Design review of an antibody Fv against a MoaD/ThiS family protein

The surface covered by the binder is a largely hydrophobic strand face, edged with charged residues, and the adjoining C-terminal tail of a MoaD/ThiS family protein from Actinomycetes. All structures and binding changes here are computed predictions, not observations.

Target sequence: MADPHSISVRYFAAAADVSGCRSEVVAISPDNTLAELVAVLVGRYGPEMERVLSVSAFLVGDELTRDVSRASGSAVDILPPFAGG

Starting Fv: VH: EVQLVESGPALVKPTQTLTLTCSFSGFSSSTSDFALSWIRQPPGKALEWLALILTIDDFPYITYSSSLKTRLTISKDTSKSQVVLTMTNMDPVDTATYYCARAIDDEETGSPYFDLWGRGTLVTVSS VL: QPVLTQPPSASGTPGQRVTISCSGSSSSIGNSEVSWYQQVPGTAPKLLIYGNDNRPSGVPDRFSGSKSATSASLAISGLQSEDEADYYCAAEDPSRPFGEVFGGGTKLTVL

Numbering is sequential along each chain. Binder residues carry HC or LC, for heavy or light chain, and unprefixed residues are the target's. Each step modifies the incumbent, the best design so far, and is compared with it.

Step 1 is HC A103Y + HC G110V, both in CDR-H3. The alanine rests against F82, and the glycine backbone hydrogen-bonds to R66. The predicted verdict is greatly reduced binding. No reliable pose emerges, though crowding is a plausible cause when two tiny interface residues grow at once. The starting design stays.

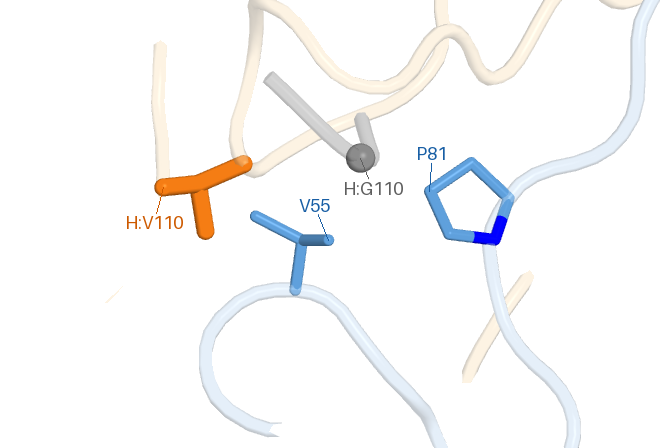
HC G110V with target V55 and P81, where, as in all close-ups, the old side chain is gray, the new one orange and the target blue. These views use one predicted model apiece and draw its polar contacts as dashes; a bond that most other predictions lack is treated as absent in the text.

Step 2 is HC A35G + HC F59D, at residues lying against F82 and F12, respectively. In this variant, the modelled interaction is much weakened, and the complex cannot be placed with confidence. Both swaps remove nonpolar surface beside an aromatic ring, and one substitutes a charge that may be costly to bury. Neither is kept.

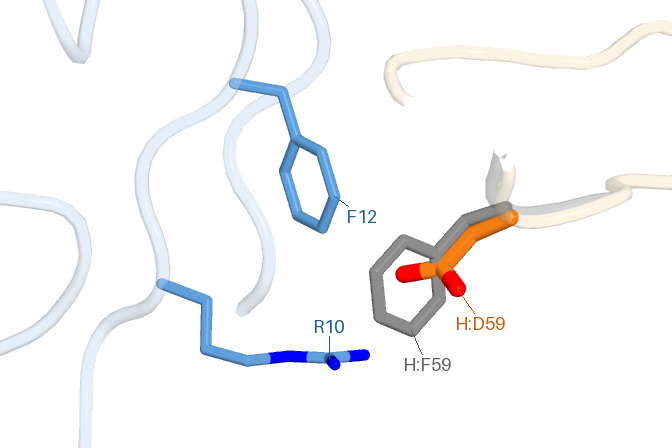
HC F59D with target R10 and F12.

Step 3 is HC I56M + HC I104T. The first isoleucine contacts F12 and L79, and the second meets G84. Predicted affinity increases greatly, making this the incumbent. The flexible methionine keeps both partners and also reaches F82, while the threonine only grazes F82 and A83. HC D105 gains hydrogen bonds to the tail backbone and HC F59 picks up R10, although HC A103 leaves F82. Fuller hydrophobic packing and a better-held tail may both contribute, so neither swap gets sole credit.

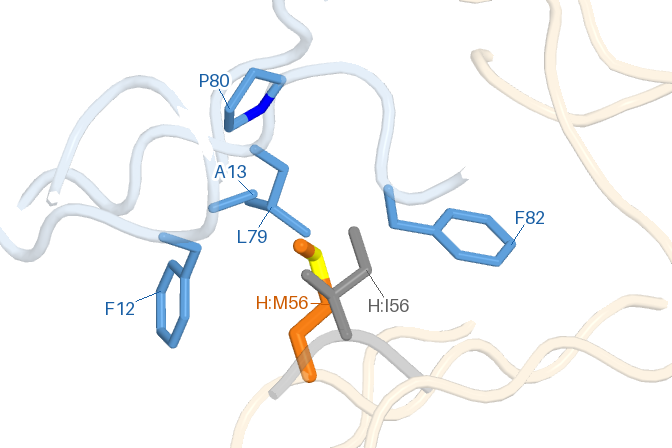
HC I56M with target F12, A13, L79, P80 and F82.

Step 4 is HC F59W + LC F98L. The heavy-chain ring lies against R10 and F12, while the light-chain ring now just brushes A57, L64 and R66. Once these swaps are introduced, the computed interaction weakens sharply. The tryptophan contacts F12 and L79, and the leucine finds F82, but HC D57 and HC Y61 both lose F12. The larger ring may displace its neighbors. The incumbent stands.

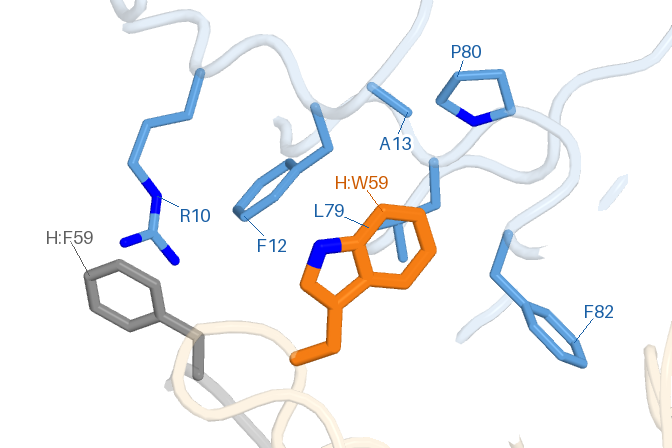
HC F59W with target R10, F12, A13, L79, P80 and F82.

Step 5 is HC L54P + LC F98D, replacing a leucine against F82 and that same lightly engaged phenylalanine. With these swaps, the complex is expected to form far less readily. There is no dependable pose to inspect. Proline could distort CDR-H2, and aspartate is probably a poor neighbor for A57 and L64. Both are dropped.

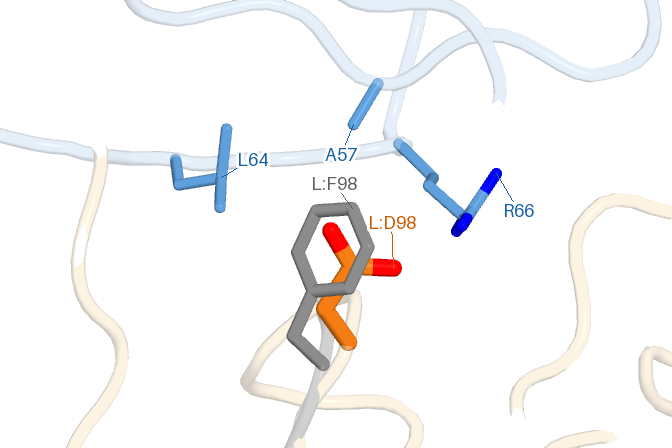
LC F98D with target A57, L64 and R66.

Step 6 is HC M56A + LC F98Y. The methionine spans F12, L79 and F82, and the phenylalanine skims A57, L64 and R66. The prediction is strongly unfavorable. The pose shifts, with the tyrosine meeting L79 and F82 and hydrogen-bonding to the P80 backbone. The alanine holds no lasting contact, HC D57 loses F12, and HC Y61 loses L59 and its bond to D77. The new contacts apparently cannot replace this grip on the strands, and the incumbent remains.

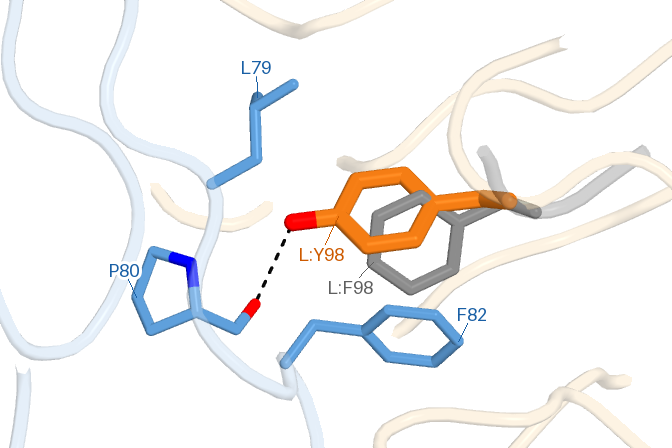
LC F98Y with target L79, P80 and F82, the old binder laid onto the new pose.

Step 7 is HC D57S + HC F59V. Both original residues touch F12, the aspartate also forming a salt bridge with R22 and the phenylalanine also contacting R10. The computed verdict is essentially unchanged binding. Serine and valine each keep F12 while giving up the arginines, which suggests that covering F12 matters more. The pair is not adopted.

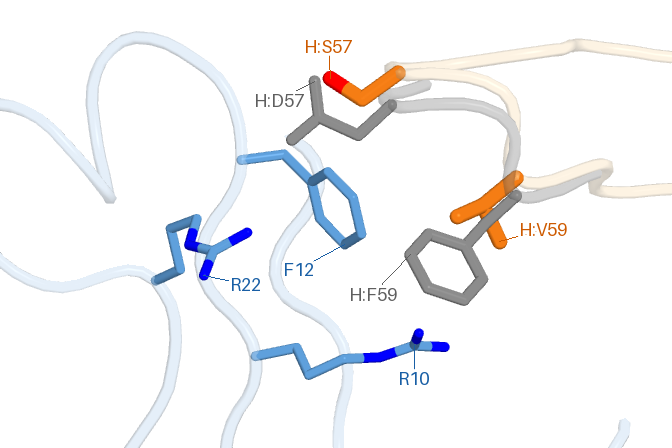
HC D57S + HC F59V with target R10, F12 and R22.

Step 8 is HC L54I + HC D57G. The leucine sits against F82, and the aspartate engages F12 and R22. Here the predicted interaction is greatly weakened. Isoleucine retains F82, which HC D33 now touches too, but glycine hardly reaches F12. HC Y61 also loses F12, and LC P97 loses A57. Since serine is tolerated in step 7, exposing F12 or loosening the loop seems a likelier cause than the missing salt bridge, though the branched isoleucine may contribute. Neither swap is kept.

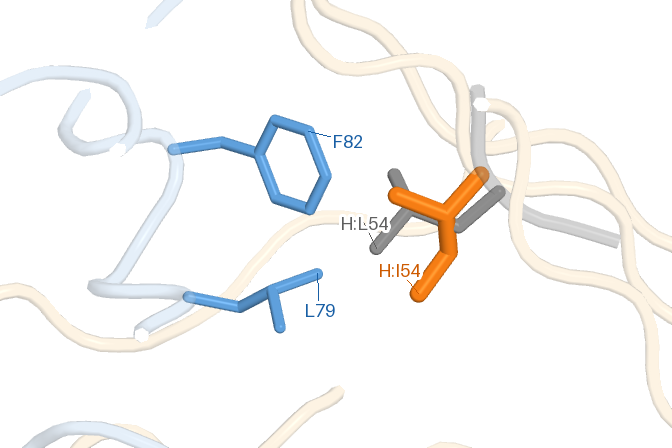
HC L54I with target L79 and F82.

Step 9 is HC G110P + LC E92L. Both original residues hold R66, through a backbone hydrogen bond and a salt bridge, respectively. Modelled affinity decreases steeply. Proline merely leans on R66, leucine makes glancing contact with it and L64, and LC P97 loses A57 and T65. The arginine is left without these polar partners, a probable cost that new contacts at A13 and V55 do not offset. The incumbent holds.

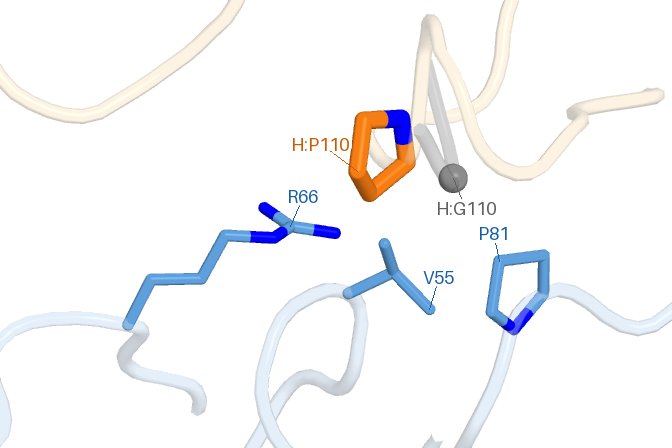
HC G110P with target V55, R66 and P81.

Step 10 is HC Y61S + HC T104S. The tyrosine covers F12, L59, L64 and L79 and hydrogen-bonds to D77, whereas the threonine only brushes the tail. With both serines in place, the predicted interaction weakens greatly. HC S61 retains only L64, and HC S104 has no persistent contact. Losing the tyrosine's broad ring and hydroxyl is the likelier cause. Both swaps are set aside.

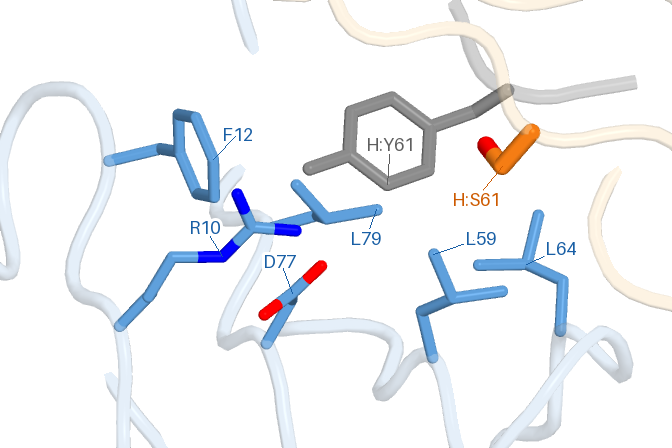
HC Y61S with target R10, F12, L59, L64, D77 and L79.

Step 11 is HC E107F + LC P97A. The glutamate touches G84, and the proline lies across A57, L64, T65 and R66. The complex is expected to form less readily. Phenylalanine contacts P81, while alanine keeps L64 and T65 and adds a backbone hydrogen bond to L64. Other bonds appear at A13 and G84, but HC D105 loses its bond to A83. With such mixed changes, the cause is unclear. The incumbent stays.

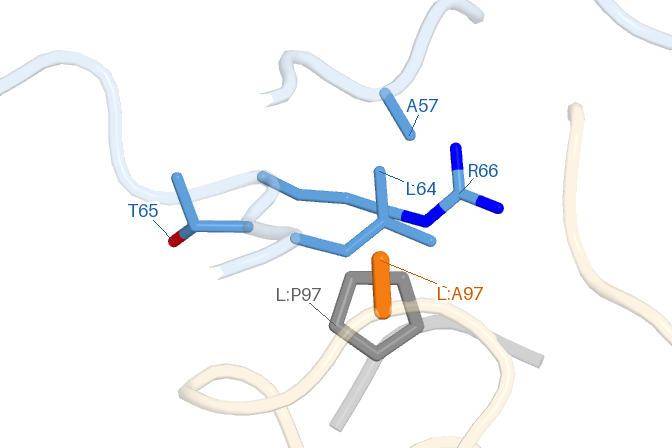
LC P97A with target A57, L64, T65 and R66.

Step 12 is HC D57T + HC D105Y. The first aspartate engages F12 and R22, and the second contacts P81 and F82 and hydrogen-bonds to the backbone of F82 and A83. The modelled effect is strongly unfavorable. Tyrosine keeps P81, F82 and a backbone-to-backbone bond, but loses the side-chain bonds. Threonine scarcely touches F12, HC Y61 loses F12 and L59, and HC F59 trades R10 for L59. Both the tail and the strands appear less well held, and the pair is dropped.

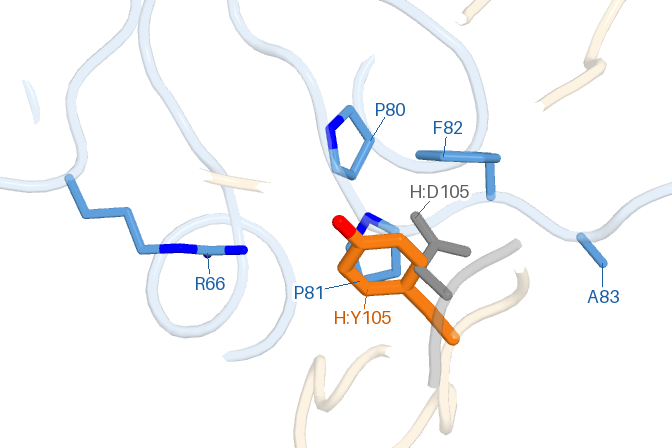
HC D105Y with target R66, P80, P81, F82 and A83.

Step 13 is HC D105S + LC P97A, replacing the aspartate that binds the tail and the proline spanning A57, L64, T65 and R66. The predicted verdict is about the same binding. Serine hydrogen-bonds to F82 through both side chain and backbone, and alanine behaves as in step 11. HC F27 reaches G85, HC A35 bonds to the G84 backbone, and HC R102 meets G84 as HC E107 leaves it. A gain at the tail may offset the proline's lost packing, or both swaps may be neutral. The incumbent is retained.

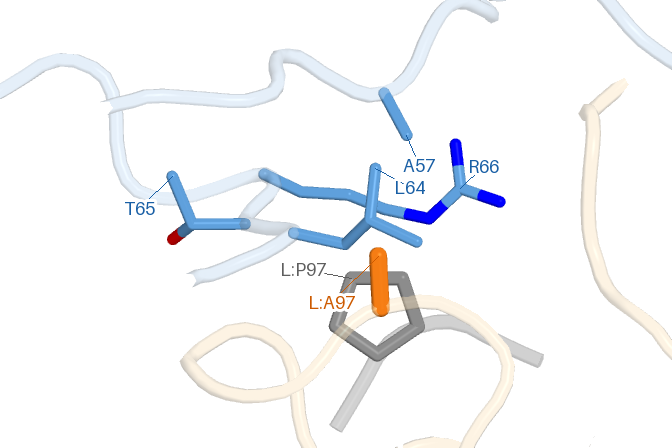
LC P97A with target A57, L64, T65 and R66.

Step 14 is HC D57E + HC D105S, at the aspartates facing F12 and R22 and the tail, respectively. In this variant, the computed interaction is strengthened, and it becomes the incumbent. The longer glutamate preserves both F12 packing and the R22 salt bridge. Serine again bonds to F82, the HC F27 and HC A35 tail contacts return, and HC D33 meets F82. Their recurrence suggests that serine helps the tail settle against CDR-H1, but the gain cannot be assigned to either swap alone.

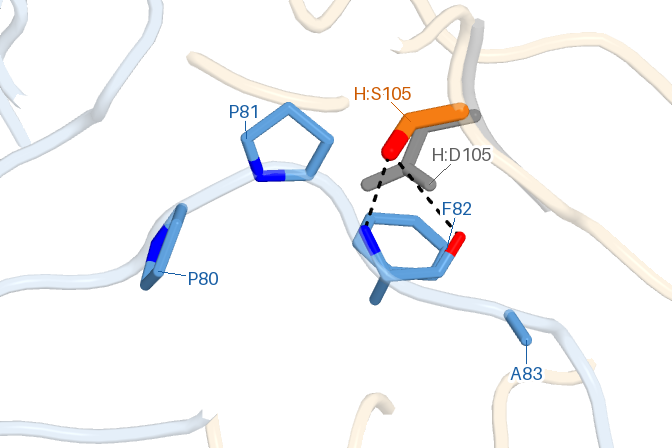
HC D105S with target P80, P81, F82 and A83.

Step 15 is LC P94I + LC S95K, at CDR-L3 positions with no regular target contact. Predicted affinity decreases. Isoleucine grazes T65 and R66, and lysine grazes L64. These contacts do not explain the loss, though proline may help shape the loop and lysine adds positive charge near R66. Neither swap is carried forward.

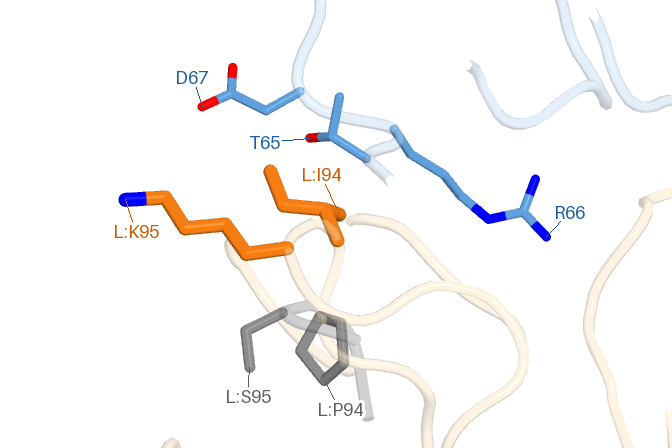
LC P94I + LC S95K with target T65, R66 and D67.

Step 16 is HC D58G + LC P94I, again at residues without consistent target contact. Once they are introduced, the modelled interaction weakens. Glycine stays clear of the target, while isoleucine contacts R66 and D67. HC E57 gains a bond to the A13 backbone and LC E92 packs against R66, but HC D33 loses F82. As both variants with LC P94I decline, the proline may have a structural role, although it is never tested alone. The incumbent stands.

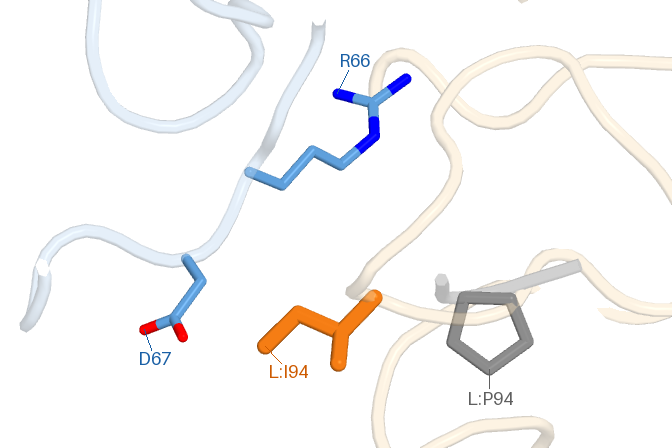
LC P94I with target R66 and D67.

The best design overall comes from step 14 and carries HC I56M + HC D57E + HC I104T + HC D105S. It is predicted to bind far better than the start, with moderate confidence in its interface.

Final Fv: VH: EVQLVESGPALVKPTQTLTLTCSFSGFSSSTSDFALSWIRQPPGKALEWLALILTMEDFPYITYSSSLKTRLTISKDTSKSQVVLTMTNMDPVDTATYYCARATSDEETGSPYFDLWGRGTLVTVSS VL: QPVLTQPPSASGTPGQRVTISCSGSSSSIGNSEVSWYQQVPGTAPKLLIYGNDNRPSGVPDRFSGSKSATSASLAISGLQSEDEADYYCAAEDPSRPFGEVFGGGTKLTVL

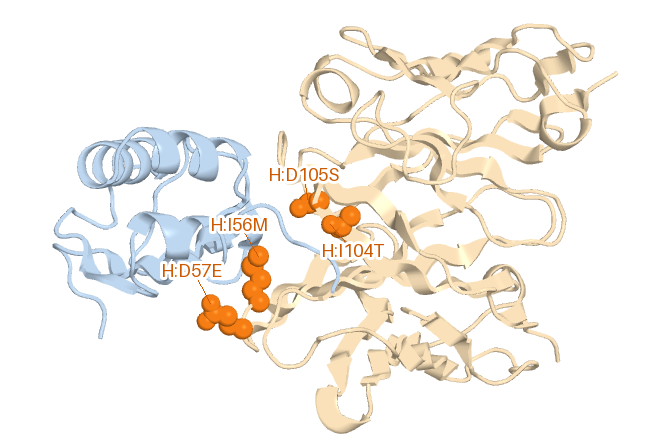
The whole final complex, with the target pale blue, the binder pale orange and side chains that differ from the start as orange spheres.

The predictions favor a binder that covers F12, L79 and F82 with nonpolar surface while hydrogen-bonding to the tail backbone. Since every step pairs swaps, individual preferences remain inferences. On the strands, they point to methionine at HC 56 and tyrosine at HC 61, whose hydroxyl reaches D77. HC 57 and HC 59 should keep F12 covered, with glutamate and phenylalanine the best pair seen, and serine and valine tolerated. Around the tail, the favored residues are alanine at HC 35, leucine at HC 54, threonine at HC 104 and a small hydrogen-bonding residue such as serine at HC 105. R66 appears to want the backbone of HC G110 and the carboxylate of LC E92, with LC F98 covering the nearby hydrophobic patch.

The changes to avoid are added bulk at HC 59, HC 103, HC 105 or HC 110, truncation of HC M56 or HC Y61, aspartate against the hydrophobic face, and replacement of LC P94 merely to gain peripheral contacts.